# Substitutions at an antibody interface with a PepSY domain protein

The target was a PepSY domain-containing protein from the Parcubacteria group, possibly a single domain of it. The site combined a loop near the N-terminus, the start of a helix, and a pair of strands joined by a turn.

Target sequence: MNKSRYPTVSLLELNQKLDAEAKRLVREKEEGIVKYVSKVANLNGNSRMVFKRKSGAEVTLSFRLNADGNIRLAYEKQV

Starting antibody Fv: VH: EVQLVESGGGLVQPGGSLRLSCAASEFTISDNIMSWVRQAPGKGLEWVSVILTDGSTYYADSVKGRFTISRDSSKNTLYLQMNSLRAEDTAVYYCARYGTSDGFDYWGQGTLVTVSS VL: DIQMTQPPSPLFASVGDRVTITCRASQSISDFLAWYQQKPGKAPKLLIYKASNLQSGVPSRFSGSGSETEFTLTISSLQPDDFATYYCQQNLVPLLTFGQGTKVEIK

In silico complex, binder last:
Amino acid sequence: MNKSRYPTVSLLELNQKLDAEAKRLVREKEEGIVKYVSKVANLNGNSRMVFKRKSGAEVTLSFRLNADGNIRLAYEKQV
Amino acid sequence: EVQLVESGGGLVQPGGSLRLSCAASEFTISDNIMSWVRQAPGKGLEWVSVILTDGSTYYADSVKGRFTISRDSSKNTLYLQMNSLRAEDTAVYYCARYGTSDGFDYWGQGTLVTVSS
Amino acid sequence: DIQMTQPPSPLFASVGDRVTITCRASQSISDFLAWYQQKPGKAPKLLIYKASNLQSGVPSRFSGSGSETEFTLTISSLQPDDFATYYCQQNLVPLLTFGQGTKVEIK
């Protein structure tokens, strides 16, 4: 039997969690982030958020939606 | 083995209604993201609708307001209620599971809906 | 809506050829792209998920590459079983969009 790995929150809640995390990252300047650029997500709650660092570099943070309904950073990739 | 079996297709006049069913075996419908995808004769694939595990639903603009996706956990069955049918709704309708890998990993055989006078 | 564009059909090829099929998205979709194979009278079959990951049971001659807006499905050495139509599909929330398909036919 397949265990549920699908999100336990609505897409609206997922979007709200991602927006809150983006605001926090910019506010706290985590990883040198100064600006939020964009996001995309899929039906399983996997997401990619693009930011600009103070250096001018773009960084993409990849998030996973865990079974507990929280988002967690899975990895990052600098362009 | 995982199986999805569609039924309920047929000939219907424009403006009519039809309900499609998709019975699942070897997995629980309500624990999975389920979708309807259609293919008009000689044409490509077109996504129609999806129901998420929390019960929320989304529709392609071409069917929004006319089609309703639903499921019945006790029968392990996915449904598509199609109202106000149009000739352009003529297609083979597939039931498909959207897997945790981020792709439609299991499909039914399809059921043909023909909307014609 | 995000438009997915594939090259015109048919694409003619011979057994043993290296075949590449392209897919272009009208805006960035990151790596949220899947590839499907469909034969006449049959349901589609998932080949590649998240742009480059091979689905279980799919022969290793199939591969996917690309990200953002440009994606490629490659068949390294075409086999008789590979004459079919291939669809790309973006799977961002809330809507899903397929390309129009690329039919691979015998030359």

Every structure described here, and every gain or loss, was a computed estimate, not a measurement. Numbering runs sequentially along each chain. Antibody residues are marked VH or VL, and unmarked residues belong to the target.

Initially, VH faced the N-terminal loop and the turn at L43 and N44, while VL lay across the strands from V40 to R48. Each round was compared with the baseline, the best design up to that point.

## The strands and their turn

Round 1 combined VH V50→P with VL F32→T and was predicted to destabilize the complex greatly. No reliable pose emerged. VH V50 had only grazed L43, but VL F32 had covered V40, A41, N42, N46, S47 and R48. Threonine probably could not replace that broad ring, though proline may also have distorted VH.

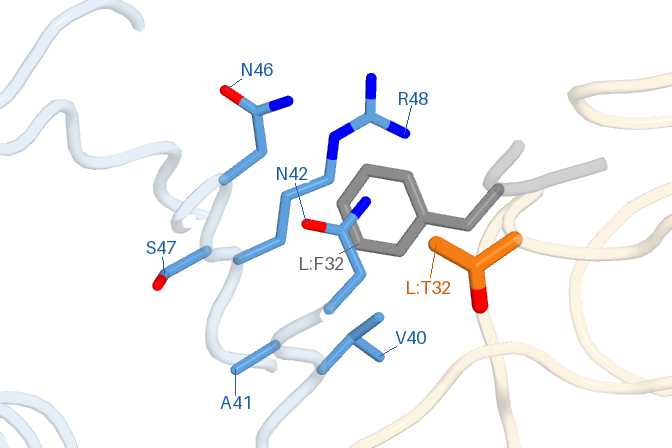
VL F32→T beside target V40, A41, N42 and N46 to R48, with the old side chain gray, the new one orange and target residues blue. In every panel, a dashed line is a polar contact in that particular model; the discussion ignores those that don't recur across predictions.

In round 2, VH G99→Y, VL V93→W and VL L96→Y ranked far lower, again without a dependable pose. The backbone of VH G99 had hydrogen-bonded to N44, VL V93 had nestled against L11 and A41 to L43, and VL L96 had touched L43. The aromatic replacements likely overcrowded these spaces.

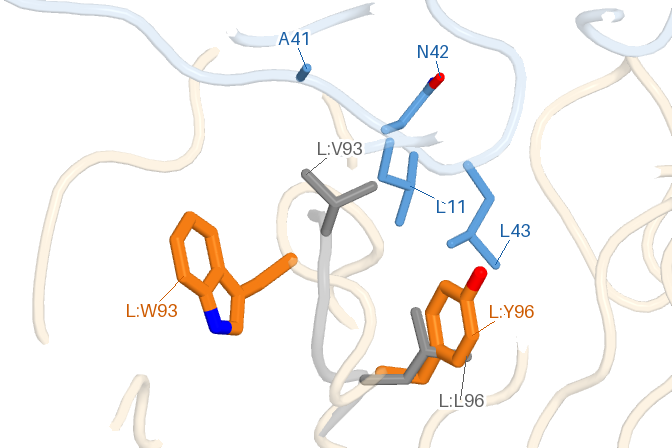
VL V93→W and VL L96→Y laid onto the earlier pose, with target L11 and A41 to L43.

Round 3 paired VH I33→L with VL V93→I, and predicted affinity was higher. VL I93 kept valine's contacts, including the backbone hydrogen bond to A41, and its extra carbon may have filled the space between L11 and L43 better. VH L33 retained L43 but released Y6, while VH T53 shifted its hydrogen bonding from P7 to T8. The pair entered the baseline.

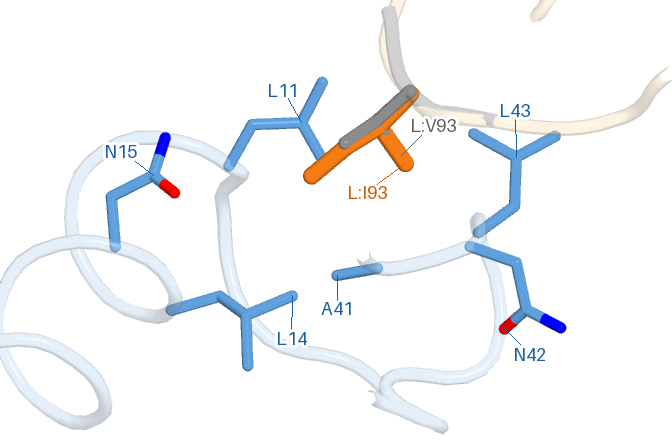
VL V93→I among target L11, L14, N15 and A41 to L43.

## The N-terminal loop and the edges of the site

The round 4 substitutions, VH D54→H, VH Y98→F and VL L96→V, were predicted to stabilize the complex. VH H54 exchanged aspartate's hydrogen bond to the S10 backbone for packing against T8 and V9. VH F98 still lay against L43 and N44, and VL V96 against L43. Nearby, VL N91 gained hydrogen bonds to N42 and the L43 backbone, and VL P94 reached L11, suggesting a closer overall fit. All three substitutions were carried forward.

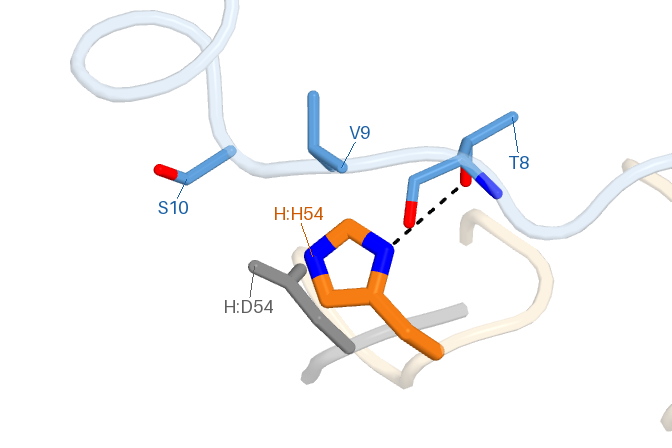
VH D54→H next to target T8, V9 and S10.

With VH L52→F and VL D31→Q, the round 5 design was predicted to bind more weakly. VH F52 gained packing on L11 and L43, but neutral VL Q31 lost the salt bridge to R48. Although VL E68 picked up that arginine, VL F32 lost contact with it and with A41. The added packing apparently did not offset these losses, and the baseline stood.

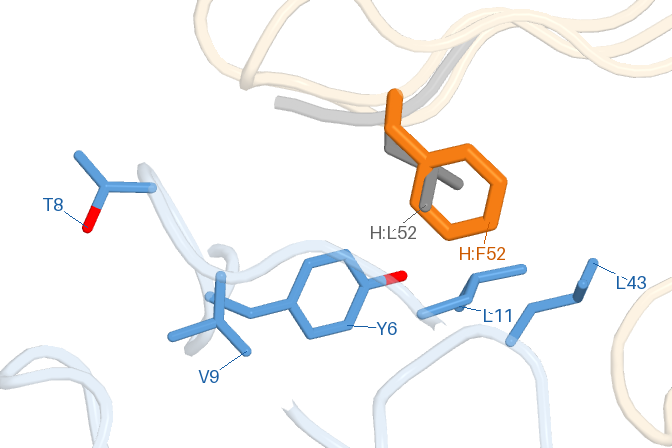
VH L52→F with target Y6, T8, V9, L11 and L43.

Round 6 tested VH D31→L and VL L92→Y, which ranked far lower. The antibody could not be placed reliably. VH D31 had rested against K3, where a negative charge was a natural match, and VL L92 against V40. Either the lost charge or the added bulk could have been responsible.

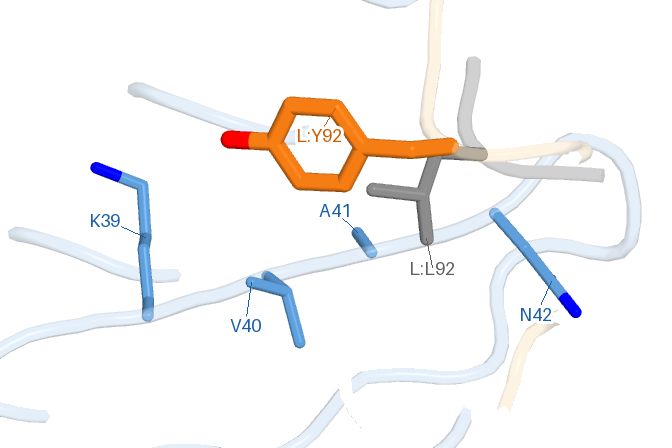
VL L92→Y near target K39 to N42.

For VH T100→A and VL P94→V in round 7, predicted affinity was much lower. VH position 100 touched the N-terminal loop and N44 only lightly, before and after. VL V94 merely brushed L11, where proline had packed. These modest changes did not explain so large a drop, although proline may have held CDR-L3 in shape.

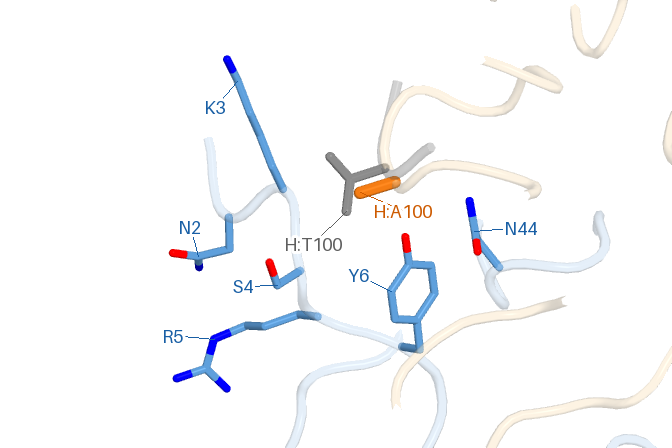
VH T100→A alongside target N2 to Y6 and N44.

## The surface around L11 and V40

Round 8 introduced VH H54→D and VL I93→D and was predicted to destabilize the complex severely. No credible pose remained. Reverting VH H54 removed the ring that had lain on T8 and V9, but earlier designs had docked with aspartate there. The likelier cause was VL D93, which would have buried a charge between L11 and L43.

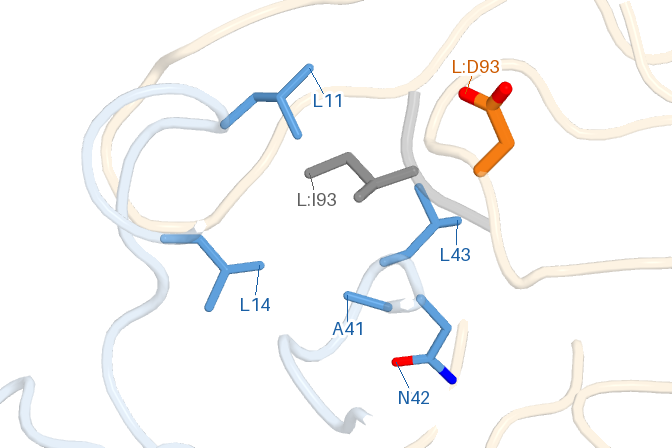
VL I93→D laid onto the earlier pose, with target L11, L14 and A41 to L43.

In round 9, the design carrying VL S30→M and VL I93→T was predicted to bind far more weakly. VL M30 still met R48, but the smaller, more polar VL T93 lost the packing on L11 and L43 and the backbone bond to A41. The pose shifted, and VL F32 slipped off V40, A41 and S47. This suggested that isoleucine had helped anchor the light chain.

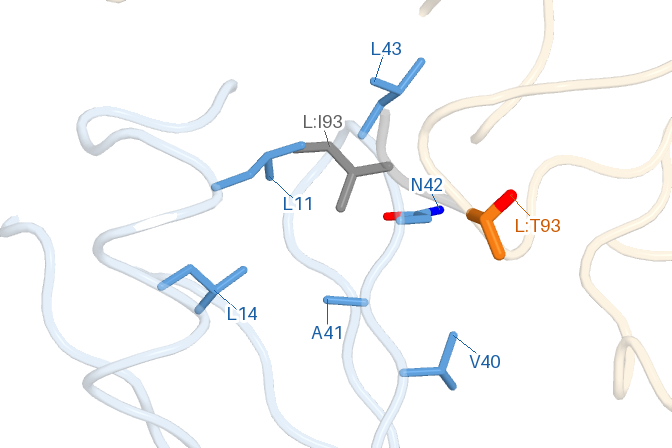
VL I93→T with target L11, L14 and V40 to L43.

VL S30→I and VL N91→S, tried in round 10, also ranked far lower. VL I30 added contact with V40 while keeping R48. VL S91 preserved the backbone bond to L43 but lost the hydrogen bond to N42, presumably because serine was too short, and VL P94 left L11. The baseline remained that of round 4.

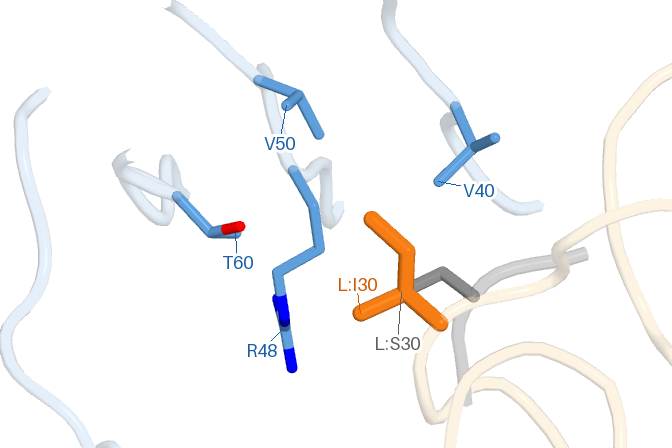
VL S30→I near target V40, R48, V50 and T60.

## CDR-H2 and the loop around T8

Round 11 brought together VH T53→N and VL K50→R and was predicted to bind more tightly. Threonine had only skimmed Y6 to T8. VH N53 packed against P7 and T8 and hydrogen-bonded to the Y6 and T8 backbones and the T8 side chain. An amide, both donor and acceptor, suited this exposed loop. VL R50 placed a positive charge near R48, which lysine had scarcely touched, so asparagine seemed the likelier source of the gain. Both joined the baseline.

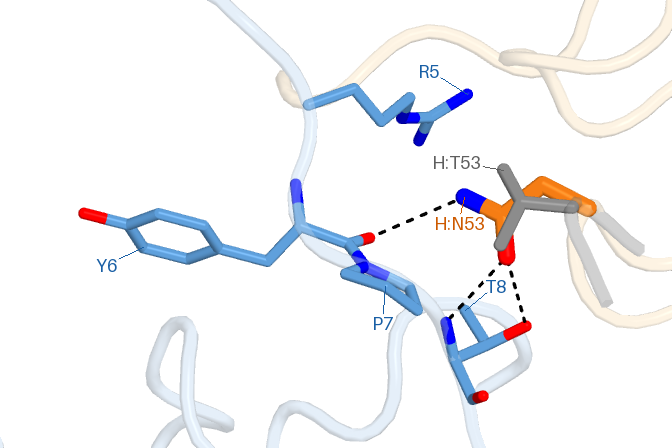
VH T53→N against target R5 to T8.

In round 12, VH N53→T with VL I29→L gave lower predicted affinity. VH T53 retained only packing on Y6, without asparagine's hydrogen bonds, while VL position 29 remained marginal to V40. This supported a role for the amide, though VL P94 and VL V96 also lost contacts, and the accompanying substitution prevented a clean test.

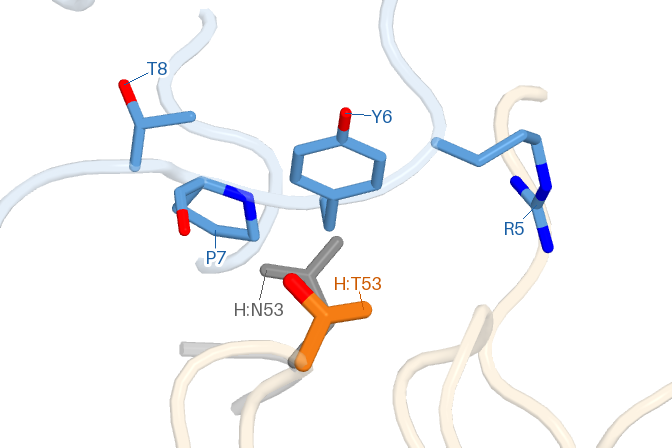
VH N53→T against target R5 to T8.

Round 13 combined VH L52→S, VH H54→S and VH T100→Y, and ranked lower. VH S52 lost leucine's contact with T8. VH S54 still touched T8 but gave up V9 and the hydrogen bonds that histidine now made to T8 and S10. VH Y100 packed on R5 as threonine had. The serines were probably too small to hold the loop.

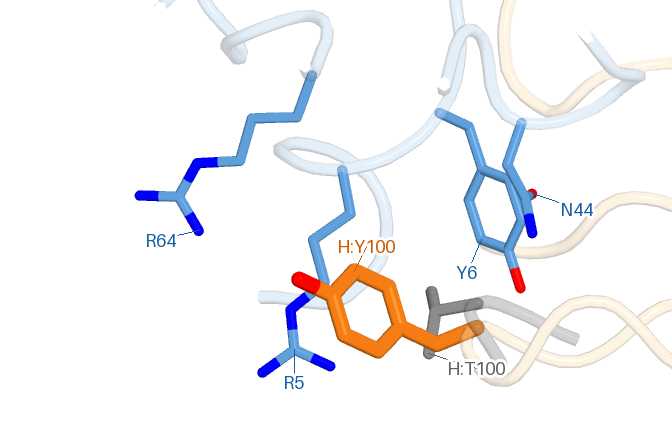
VH T100→Y with target R5, Y6, N44 and R64.

## The light-chain loops and their VH neighbours

Round 14, with VL S30→M and VL F32→S, was predicted to destabilize the complex greatly. No trustworthy pose was found. Methionine had kept the R48 contact in round 9, so suspicion fell on losing the VL F32 ring across the strands, as in round 1.

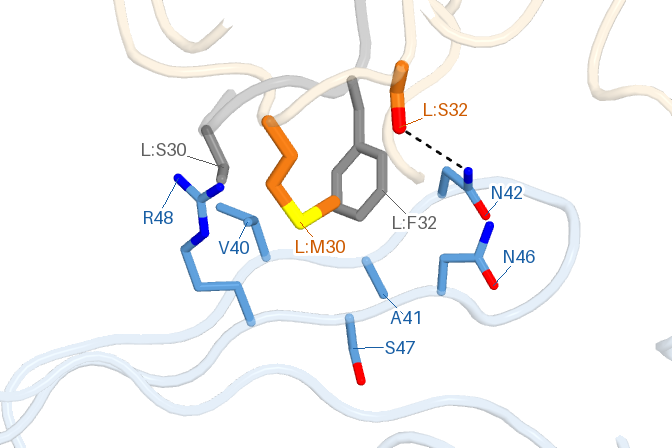
VL F32→S and VL S30→M beside target V40 to N42 and N46 to R48.

After VH L52→Y and VL I93→L in round 15, predicted affinity was much lower. VL L93 kept isoleucine's contacts. VH Y52 left T8 for P7 and L43, hydrogen-bonding to the L43 backbone, while VH L33 lost T8 and N44 and VH N53 lost its bond to Y6. The ring may have disturbed its neighbours, though leucine's different branching could also have mattered.

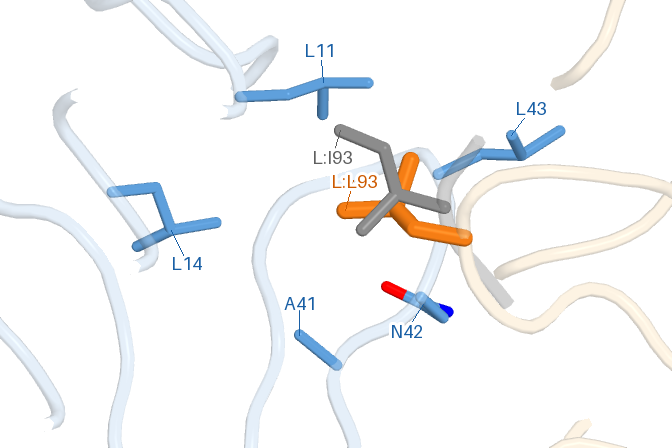
VL I93→L among target L11, L14 and A41 to L43.

Round 16 paired VH T100→D with VL L92→Y and was predicted to bind far more weakly. VH D100 added a salt bridge to R5, and VL Y92 still packed on V40. However, VL N91 lost its backbone bond to L43, and VL V96 lost contact with that residue. Together with round 6, this suggested that tyrosine fitted poorly in CDR-L3.

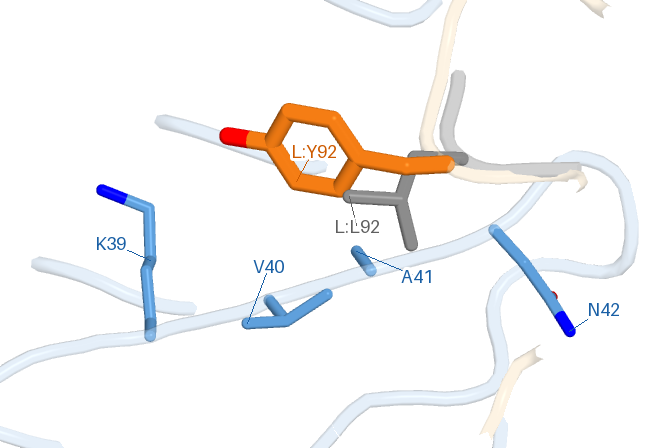
VL L92→Y near target K39 to N42.

## What the target favored

The round 11 design was the best overall and ranked far higher than the start, with a confidently modelled interface. It carried VH I33→L, T53→N, D54→H and Y98→F, together with VL K50→R, V93→I and L96→V.

Final sequence: VH: EVQLVESGGGLVQPGGSLRLSCAASEFTISDNLMSWVRQAPGKGLEWVSVILNHGSTYYADSVKGRFTISRDSSKNTLYLQMNSLRAEDTAVYYCARFGTSDGFDYWGQGTLVTVSS VL: DIQMTQPPSPLFASVGDRVTITCRASQSISDFLAWYQQKPGKAPKLLIYRASNLQSGVPSRFSGSGSETEFTLTISSLQPDDFATYYCQQNLIPLVTFGQGTKVEIK

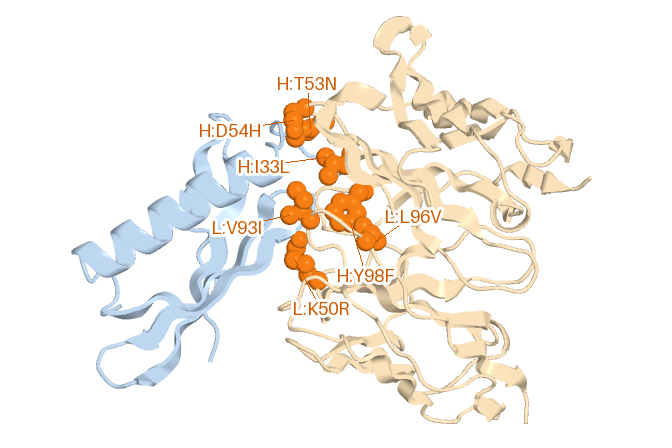
The final complex, with the target pale blue, the antibody pale orange and side chains that differ from the start as orange spheres.

Because substitutions were never tested singly, the preferences at individual positions were inferences. On the strands, the predictions favored an aromatic ring at VL 32, an acid at VL 31 facing R48, and leucine at VL 92 against V40. Around L11 and L43 they favored compact hydrophobic residues, notably VL I93, P94 and V96, supported by VH L33 and F98. The turn's polar groups were met by VL N91, VH D102 and the backbone of VH G99. Along Y6 to S10, the favored partners were VH N53 and H54, which both packed and hydrogen-bonded, with VH L52 beside them.

The predictions disfavored designs with small polar residues at VL 32, polar or charged residues at VL 93, and large rings in CDR-L3 or at VH 52. An added salt bridge or packing contact did not rescue designs whose existing contacts were disturbed.